# A Minibinder Against a Thermotogota Phosphoesterase

The target is a phosphoesterase from Thermotogota; the sequence shown may be one domain of it.

Target sequence: MWLVMADSHDNLENLEKAVRIAEERRASVIFHCGDIVSPFAARILAGFSGELYVVFGNNDGEVLGLKSILGDAIRKGPYEVVVSGKKVMLMHEPISFNRLKDLDYVFYGHTHEFDIFEEEKPFILNPGESCGYLSDNATCVLLDEETGEFELVEL

Starting minibinder, 82 residues: SRRLRRYLDSLEQAESLKELRLLAKVARTYESPNMPEAVREAMEAFIEAVENNEELAEEAARVYRREFRKFVEAEEEEEESQ

In silico complex, binder last:
Amino acid sequence: MWLVMADSHDNLENLEKAVRIAEERRASVIFHCGDIVSPFAARILAGFSGELYVVFGNNDGEVLGLKSILGDAIRKGPYEVVVSGKKVMLMHEPISFNRLKDLDYVFYGHTHEFDIFEEEKPFILNPGESCGYLSDNATCVLLDEETGEFELVEL
Amino acid sequence: SRRLRRYLDSLEQAESLKELRLLAKVARTYESPNMPEAVREAMEAFIEAVENNEELAEEAARVYRREFRKFVEAEEEEEESQ
């Protein structure tokens, strides 16, 4: 079970809810596709008991602060990683990727819009905005990484 | 214009419908007041084809790449002269 989120933009309440849901649902991993913004938000993410994978978004200007708190969990995208035997590409803005062939999952953010394309590998997902500032619908996604079954979660 | 060139490079490297689909999701974020109408029209046709008319996606992408390249090169030339 993975939790996938993006674009939390210092909505600390919603970020805390997402981390709490990840803990309660026994997610082994949180992916954050960027635009966390402040070190305060980073400390909330760092409190998660499982594995954490984060990419910088275009509004993540506190680079030293974010890196100091998150360490190796935060990186510049596109970021390719193997998690639970699955090949994942994590991005904020979906550009500068070389190819999607041989990936299992692609997670991206930036557009603040939920997007899913699961017909063939890779399973492509934008979990929507966790902040809810551009829409009335703050979201994240719970994903069963073995089956590809997902749940869109309102925050 | 570094941002424009990164998008252009991605457009030119994309080979699959899935890769084109991702690039279509962000295409409008590269629009600017200086963008010629021909480039804007090619962009909209590309987005429409990728989302709704897969059989047209490859041709629409080829047209959009060509028009967007001209735009990027014009922007870079203007920057060099300033």
């Amino acid at each position: 079970m993975w939790l996938v989120m993006a674009d939390s933009h210092d909505n600390l309440e919603n970020l805390e809810k997402a981390v709490r849901i990840a803990e309660e649902r026994r997610a082994s991993v949180i992916f954050h596709c960027g635009d966390i913004v402040s070190p305060f938000a980073a400390r909330i993410l760092a409190g998660f008991s499982g594995e954490l994978y984060v990419v910088f978004g275009n509004n993540d200007g506190e680079v030293l602060g974010l890196k100091s708190i998150l360490g190796d969990a935060i990186r510049k995208g596109p970021y390719e990683v193997v998690v639970s035997g699955k090949k994942v590409m994590l991005m904020h803005e979906p550009i500068s990727f070389n190819r999607l062939k041989d990936l299992d999952y692609v997670f991206y953010g930036h557009t603040h819009e939920f997007d899913i394309f699961e017909e063939e590998k890779p399973f492509i997902l934008n979990p929507g905005e966790s902040c809810g500032y551009l829409s009335d619908n703050a979201t994240c996604v719970l994903l069963d990484e073995e089956t590809g079954e997902f749940e869109l979660v309102e925050l | 214009s570094r941002r424009l060139r990164r998008y252009l490079d991605s457009l030119e490297q994309a080979e699959s419908l899935k890769e084109l689909r991702l690039l279509a999701k962000v295409a409008r974020t590269y629009e600017s007041p200086n963008m010629p109408e021909a480039v804007r029209e090619a962009m909209e046709a590309f987005i429409e084809a990728v989302e709704n008319n897969e059989e047209l996606a490859e041709e629409a992408a080829r047209v959009y790449r060509r028009e967007f390249r001209k735009f990027v090169e014009a922007e870079e030339e203007e920057e060099e002269s300033q």

Every structure and every binding outcome below comes from a structure prediction model, not from an experiment.

## Helix 2 against the target's Pro94 to Leu100 loop

How should L22W/L23I be ranked against the incumbent, which at this first step is the starting design? Both residues sit on the binder's helix 2. Leu22 rests against the target's Pro94, Phe97, Leu100, Tyr108 and Ile124, while Leu23 lies against Ile95 and Phe97.

It is predicted to rank far below, so the starting design stays the incumbent. The model finds no binding pose it trusts, which leaves no new contacts to read. Tryptophan is much bulkier than leucine, so crowding at position 22 is a plausible cause, though the pair was changed together.

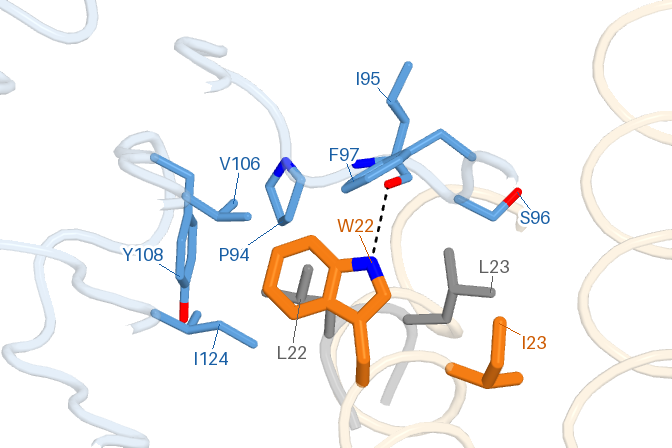
L22W/L23I, with the old side chains in gray, the new ones in orange and target residues including Pro94, Phe97, Tyr108 and Ile124 in blue. Only one of the repeated predictions is pictured each time, with dashes for its possible hydrogen bonds; only those that persist from model to model count as bonds in the text.

Should L22V/V26T be avoided? Leu22 makes the broad contact just described, and the binder's Val26, one helical turn along, touches the target's Pro94.

Yes: predicted binding drops heavily, and the incumbent is unchanged. Val22 still meets Pro94, Tyr108 and Ile124 but loses Phe97 and Leu100. Thr26 keeps Pro94 and adds Thr111. Nearby, the binder's Glu19 lets go of Leu100 and turns to Ser96, and Leu23 loses Phe97. Valine's shorter side chain probably fills this greasy surface less well.

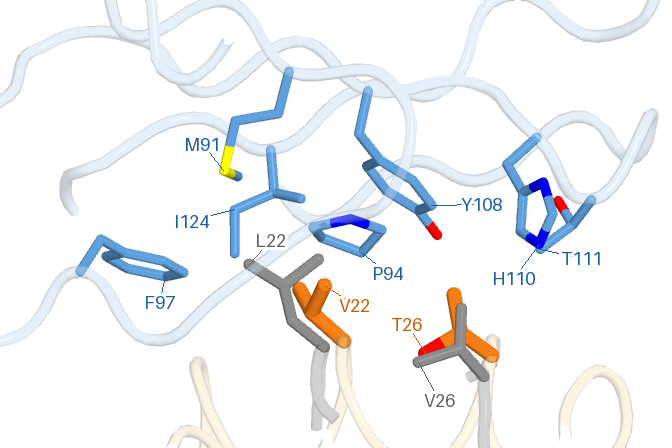
L22V/V26T beside the target's Pro94, Phe97, Tyr108, Thr111 and Ile124.

Is the interaction with the target likely to be reinforced by L22V/L23Y? The same two leucines change as in the first step, with the same starting contacts: Leu22 across Pro94, Phe97, Leu100, Tyr108 and Ile124, and Leu23 on Ile95 and Phe97.

No, it is likely to be strongly undermined, and the starting design is kept. Val22 holds Pro94, Phe97 and Ile124 only. Tyr23 keeps Phe97 and hydrogen-bonds to the backbone of the target's Ser96, but gives up Ile95. Glu19 also loses its hydrogen bond to the backbone of Leu100. The new polar contact apparently does not repay the lost nonpolar ones.

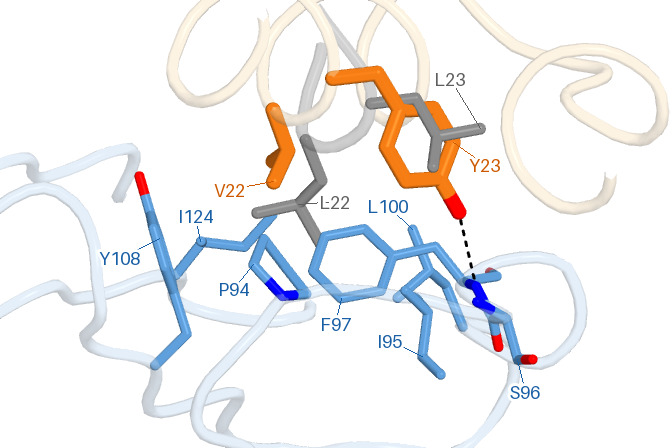
L22V/L23Y beside the target's Ile95, Ser96, Phe97, Leu100 and Tyr108.

Up, down or flat: how does Y7F/R21M/L22W affect binding? Tyr7, on the binder's helix 1, only grazes the target's Ile95. Arg21, on helix 2, forms a salt bridge with Asp115 and lies against Phe117. Leu22 is the hub already described.

Down, and by a large predicted margin; the incumbent stands. No trustworthy pose emerges here either. Methionine cannot pair with Asp115 as arginine does, and tryptophan is again a bulky fit at position 22, but the three replacements cannot be separated.

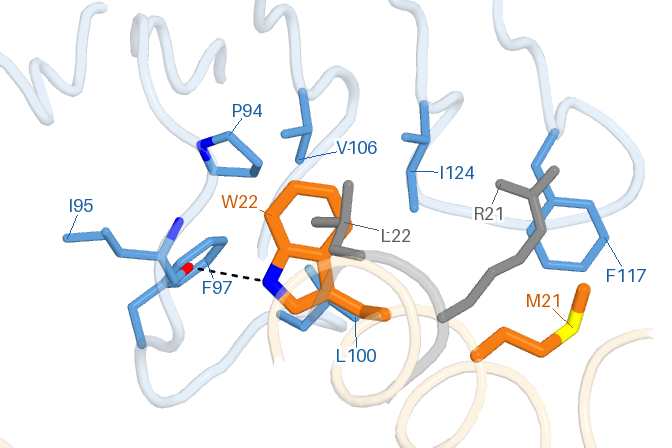
R21M and L22W beside the target's Pro94, Phe97, Leu100, Phe117 and Ile124.

Does R3E/E19F/L22Q help or hurt? The binder's Arg3, on helix 1, forms a salt bridge with the target's Glu93. Glu19 rests on Phe97 and Leu100, and its side chain hydrogen-bonds to the backbone of Leu100. Leu22 sits in its nonpolar surroundings.

It hurts badly, according to the prediction, and the starting design remains the incumbent. The model again commits to no pose. One likely contributor is charge: Glu3 would bring a negative group towards the negative Glu93. The polar Gln22 may add to the trouble, and the step cannot divide the blame.

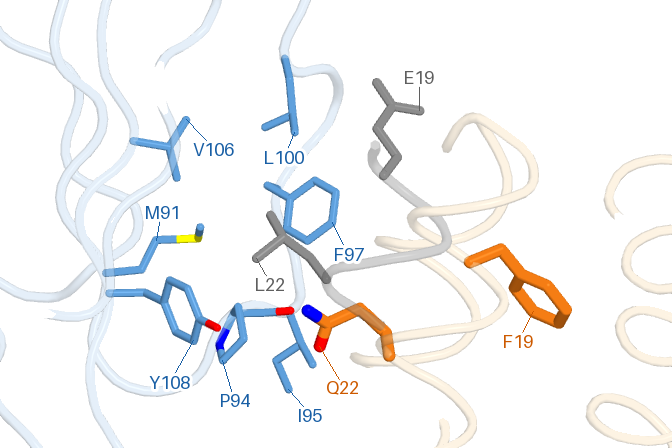
E19F and L22Q, with the variant laid onto the earlier design's pose, beside the target's Pro94, Phe97, Leu100 and Tyr108.

## The charged edge of helix 2

How should R21M/K25L be ranked against the incumbent? The binder's Arg21 and Lys25 both form salt bridges with the target's Asp115, and Arg21 also lies against Phe117.

Far below, the model predicts, so nothing is carried forward. It gives no dependable pose for the variant. Both replacements remove a positive charge facing Asp115, leaving that acid without either partner, which is the simplest explanation.

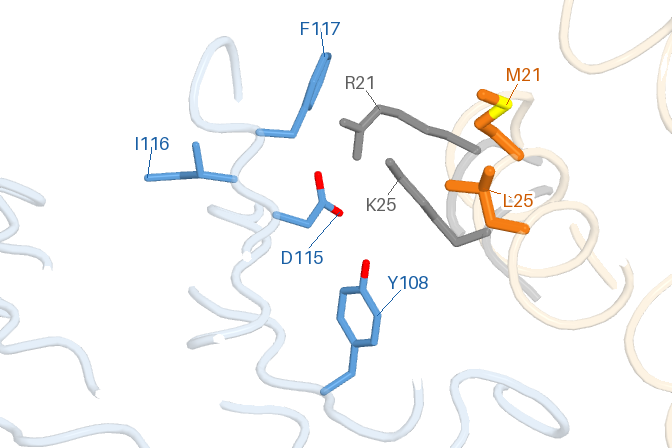
R21M and K25L, with the variant laid onto the earlier design's pose, beside the target's Tyr108, Asp115, Ile116 and Phe117.

Should E19K/K25R be avoided? Glu19 contacts Phe97 and Leu100 and hydrogen-bonds to the latter's backbone; Lys25 pairs with Asp115.

Yes, predicted binding falls far, and the incumbent holds its place. Yet the contacts look respectable. Lys19 still touches Phe97 and Leu100, now hydrogen-bonding to the backbone of Asn98, and Arg25 pairs with both Glu113 and Asp115. What the contact list understates may be charge: Lys19 puts a positive group beside a loop that carries the target's Arg99 and Lys101.

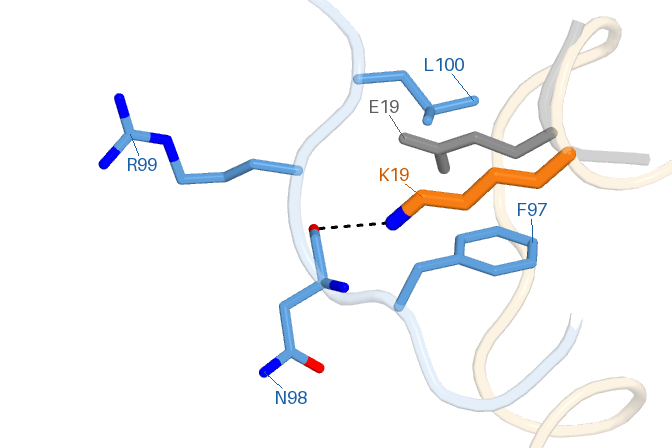
E19K beside the target's Phe97, Asn98, Arg99 and Leu100.

Is the interaction likely to be reinforced by K18R/V26L? The binder's Lys18 lies against the target's Phe117, Glu120 and Ile124, and its side chain hydrogen-bonds to the backbone of Glu120, Lys121 and Pro122. Val26 touches Pro94.

No, it is likely undermined, plainly though not drastically, and the starting design stays in front. Arg18 keeps most of its contacts and gains a salt bridge with Glu120; Leu26 adds Glu93. The visible cost lies elsewhere, since Glu19 loses its contacts with Leu100. That may explain the drop, but the changed positions themselves do not.

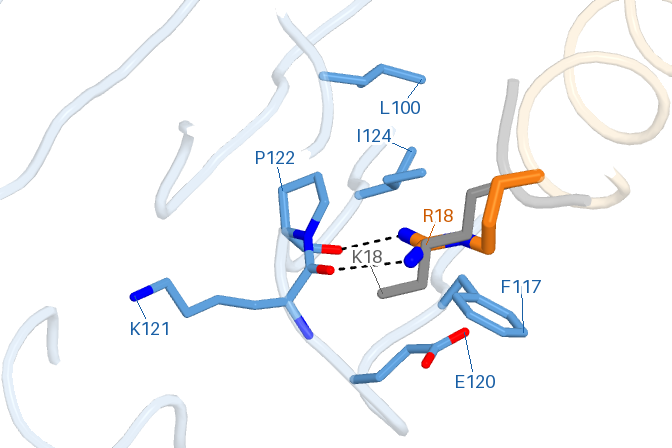
K18R beside the target's Phe117, Glu120, Lys121, Pro122 and Ile124.

## Around the target's His110, Glu119 and Arg99

Up, down or flat: how does T29E/E54R affect binding? Thr29, on the binder's helix 2, grazes the target's Glu93 and His110. Glu54, on helix 4, has no lasting contact with the target.

Up, by a clear predicted margin, and this variant becomes the incumbent. Glu29 hydrogen-bonds to His110 and rests against it, despite sitting near the like-charged Glu93. Arg54 forms a salt bridge with Glu119. The binder's Tyr7 now settles on Ile95, while Arg3 loses its salt bridge with Glu93. The new polar and charged partnerships probably outweigh that loss, but their shares are unknown.

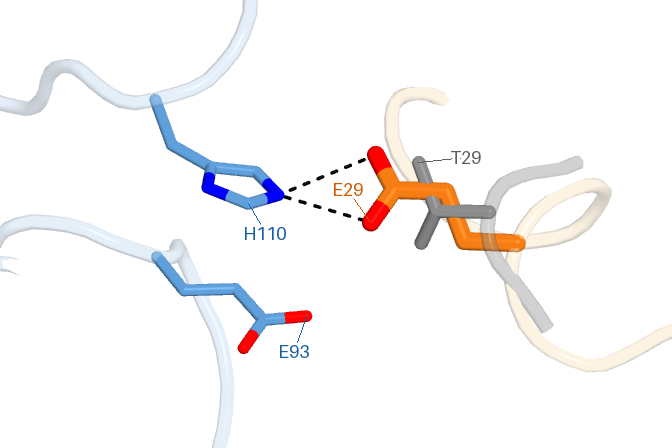
T29E beside the target's Glu93 and His110.

Does Q13K/R54P help or hurt, measured against the new incumbent? Gln13, on helix 1, uses its own backbone to hydrogen-bond to the target's Arg99. Arg54 is the residue just introduced, paired with Glu119.

Neither: predicted binding is about the same, and the incumbent is retained. Lys13 merely brushes Arg99, Pro54 touches nothing steadily, and the binder's Arg6 loses its hydrogen bond to Ser96. The likeliest reading is that these contacts at the margin carry little weight, though two opposing effects could also cancel.

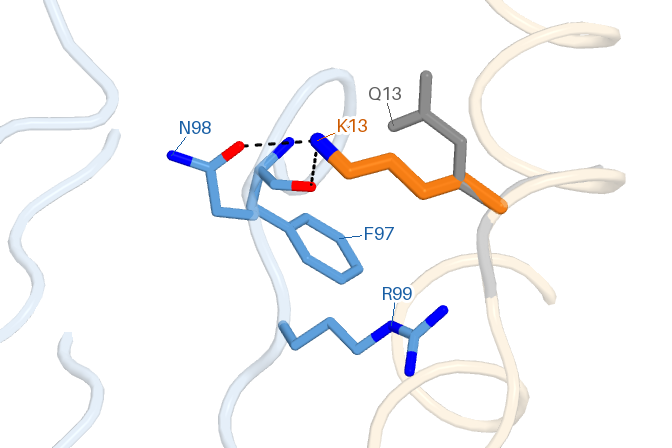
Q13K beside the target's Phe97, Asn98 and Arg99.

## Helix 1 and helix 2 together

How should E19Q/V26Y/Y30F be ranked against the incumbent? Glu19 holds Phe97 and Leu100, Val26 touches Pro94, and Tyr30, further along the binder's helix 2, hydrogen-bonds to the target's Glu93.

Far below, by prediction, so the incumbent is kept. Tyr26 gains a good deal, with a hydrogen bond to Glu93 and contact with Pro94, Ile95 and His110. Gln19, however, loses Phe97, Phe30 loses its target contact, and the binder's Glu15 drops its salt bridge with Arg99. Removing a negative charge at position 19, near that arginine, may be part of the cause.

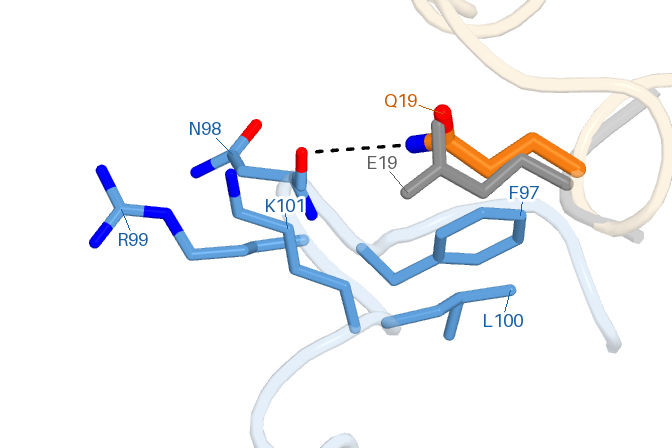
E19Q beside the target's Phe97, Asn98, Arg99, Leu100 and Lys101.

Should Q13K/L22V be avoided? Gln13 offers its backbone hydrogen bond to Arg99, and in this incumbent Leu22 lies on Pro94, Phe97, Tyr108 and Ile124.

Yes, predicted binding drops a long way, and the incumbent survives. Val22 touches the same four target residues, so its contact list does not explain the result. Around it, Tyr7 leaves Ile95 and Arg6 loses Ser96. Because Q13K was part of a neutral step earlier, suspicion leans towards L22V, perhaps through valine's smaller size, without being proved.

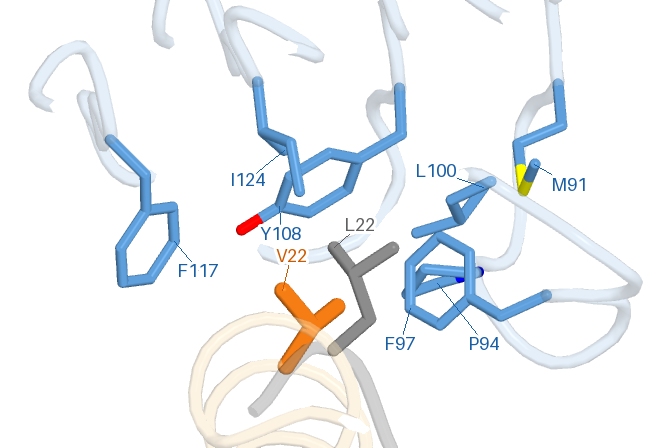
L22V beside the target's Pro94, Phe97, Tyr108 and Ile124.

Is the interaction likely to be reinforced by R6E/R21V? The binder's Arg6, on helix 1, lies on the target's Ile95 and hydrogen-bonds to Ser96. Arg21 pairs with Asp115 and covers Phe117.

No, it is likely undermined, and the incumbent does not change. Glu6 only skims Ile95 and Ser96, and Val21 does little more at Phe117. The most direct reason is that valine has no charge to offer Asp115, although the loss at position 6 may count too.

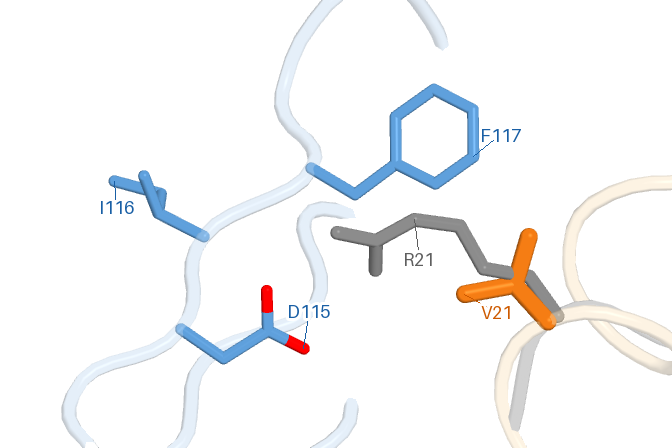
R21V beside the target's Asp115, Ile116 and Phe117.

Up, down or flat: how does Y7Q/E15Q/K25R affect binding? Tyr7 rests on Ile95. Glu15, in the loop between the binder's first two helices, forms a salt bridge with Arg99 and lies against it. Lys25 pairs with Asp115.

Down, with a large predicted fall, and the incumbent is carried on. Gln7 and Gln15 lose steady contact with the target, while Arg25 adds a salt bridge with Glu113. Gln15 has no charge to pair with Arg99, which probably matters, and the gains at position 25 do not make up the difference.

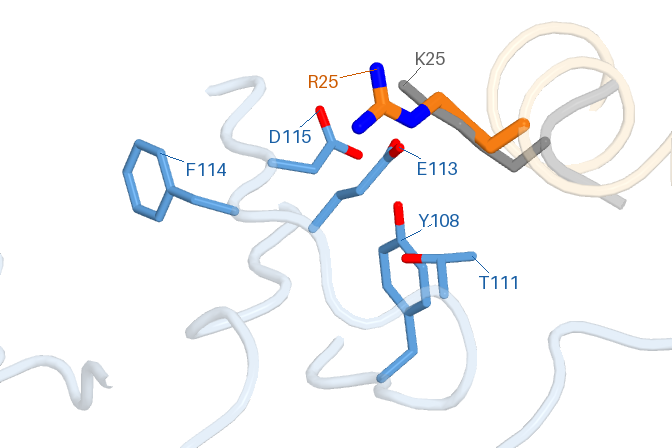
K25R beside the target's Tyr108, Glu113 and Asp115.

## Helix 2 from end to end

Does L22M/E29F help or hurt? Leu22 sits among Pro94, Phe97, Tyr108 and Ile124; Glu29 holds the target's His110 by a hydrogen bond.

It hurts, in the model's estimate, and the incumbent stays. Met22 actually touches more, adding Met91 and Leu100. Phe29 still covers His110 and reaches Thr111, but its side chain cannot hydrogen-bond. Lys25 also loses its salt bridge with Asp115. Those polar losses are the likelier explanation, since the nonpolar contacts grew.

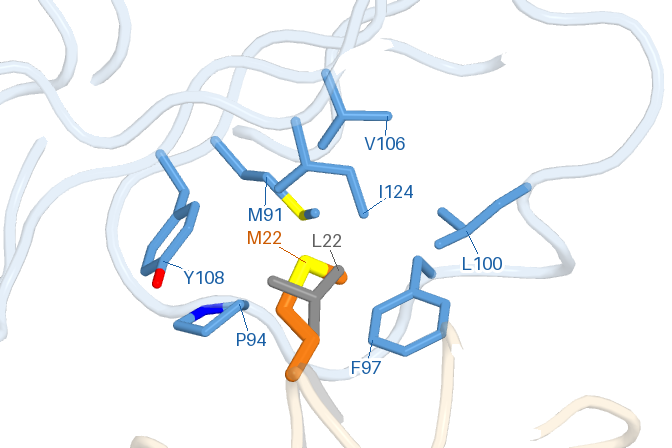
L22M beside the target's Met91, Pro94, Phe97, Leu100 and Ile124.

How should K25R/Y30H be ranked against the incumbent? Lys25 pairs with Asp115, and Tyr30 hydrogen-bonds to Glu93.

Below it, by a plain predicted margin; the incumbent is untouched. Arg25 pairs with Glu113 and Asp115 and hydrogen-bonds to Tyr108, so position 25 looks richer. His30 has no steady contact with the target. The lost hydrogen bond to Glu93 is the only visible deficit and may be the reason.

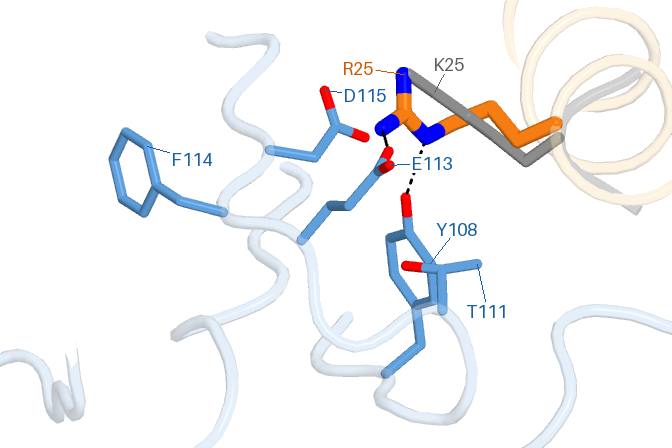
K25R beside the target's Tyr108, Glu113 and Asp115.

Should Q13N/K18P/A60K be avoided? Gln13 has its backbone hydrogen bond to Arg99. Lys18 lies on Phe117, Glu120 and Ile124, with side-chain hydrogen bonds to the backbone of Glu120 and Pro122. Ala60, on the binder's helix 4, does not touch the target.

No: it is predicted to boost binding clearly, and it becomes the incumbent. Asn13 keeps the bond to Arg99, and Lys60 reaches nothing. Pro18 retains Phe117 and Glu120 but forfeits Ile124 and the hydrogen bonds. The contacts therefore do not explain the gain, and no single replacement can claim it.

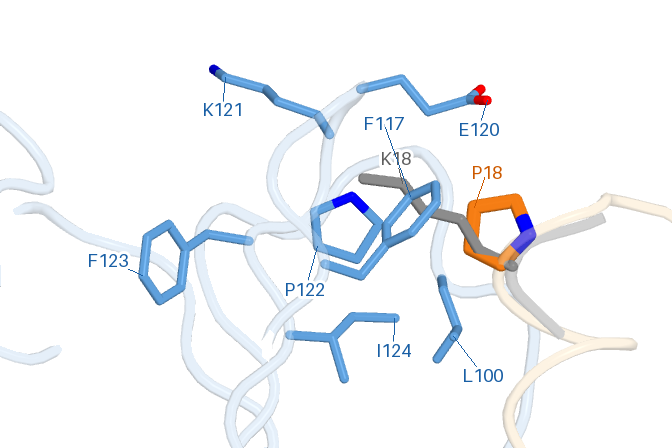
K18P beside the target's Phe117, Glu120, Pro122 and Ile124.

Is the interaction likely to be reinforced by E15D/E19I/L23M? In the new incumbent, Glu15 and Glu19 both form salt bridges with the target's Arg99. Glu19 also holds Phe97 and Leu100, and Leu23 lies on Ile95 and Phe97.

No, it is likely undermined, and the incumbent is kept. Asp15 preserves its salt bridge. Ile19 trades its own for contact with Pro122, and Met23 loses Ile95. Leu22, though unchanged, comes away from Phe97 and Ile124. Isoleucine's lack of charge beside Arg99 is a reasonable suspect.

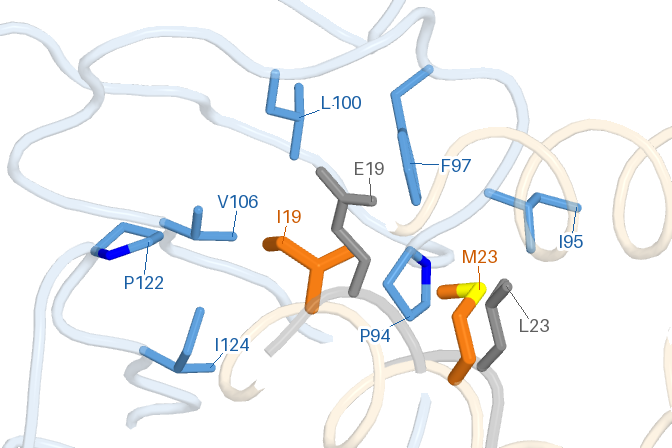
E19I and L23M beside the target's Ile95, Phe97, Leu100 and Pro122.

Up, down or flat: how does L22M/K25V affect binding? Leu22 lies on Pro94, Phe97, Tyr108 and Ile124, and Lys25 pairs with Asp115.

Down, plainly, in the prediction, so the incumbent stands. Met22 gains Met91 and Val106 but loses Tyr108. Val25 just skims Asp115, and Glu15 loses its salt bridge with Arg99. Valine cannot supply the charge that Asp115 calls for, which probably contributes.

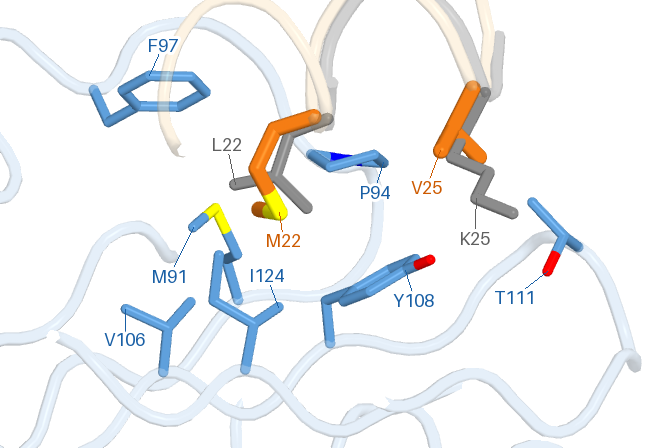
L22M/K25V beside the target's Met91, Pro94, Phe97, Val106 and Tyr108.

The best design overall is therefore the starting sequence with T29E/E54R and Q13N/K18P/A60K, predicted to bind better than the start.

Final design: SRRLRRYLDSLENAESLPELRLLAKVAREYESPNMPEAVREAMEAFIEAVENNRELAEEKARVYRREFRKFVEAEEEEEESQ

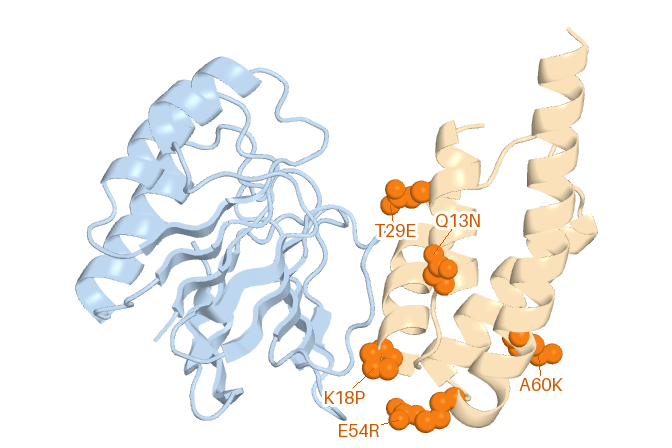
The whole final complex, with the target in pale blue, the binder in pale orange and the side chains that differ from the start as orange spheres.

## What this target wants from a binder

No replacement was tried alone, so these lessons are leanings, and they describe what the predictions favor, not measured binding.

Helix 2 carries most of the interface. At its center, the predictions favor leucine at position 22, against the target's Pro94, Phe97, Tyr108 and Ile124. Every step that put tryptophan, valine, glutamine or methionine there fell, even when the contacts looked intact. Leucine is also favored at 23, facing Ile95 and Phe97, and the modest valine at 26 has not been bettered.

Around that nonpolar core, charge should answer charge. Asp115 appears to want positive partners: arginine at 21 and lysine at 25. Uncharged residues at either place accompanied losses, and arginine at 25 never came with a gain despite its extra salt bridges. Arg99 favors glutamates at 15 and 19. Tyrosine at 30 is worth keeping for its hydrogen bond to Glu93, and glutamate at 29 suits His110, though its benefit arrived together with E54R.

The margins look more forgiving. Position 13 accepted asparagine in a gain and lysine in a neutral step, and arginine at 54 could be lost in that same neutral step. Proline at 18 belongs to the best design for reasons the contacts do not show.

The predictions advise against bulk or polarity at 22, against uncharged side chains facing Asp115 or Arg99, and against judging a replacement by its number of new contacts alone.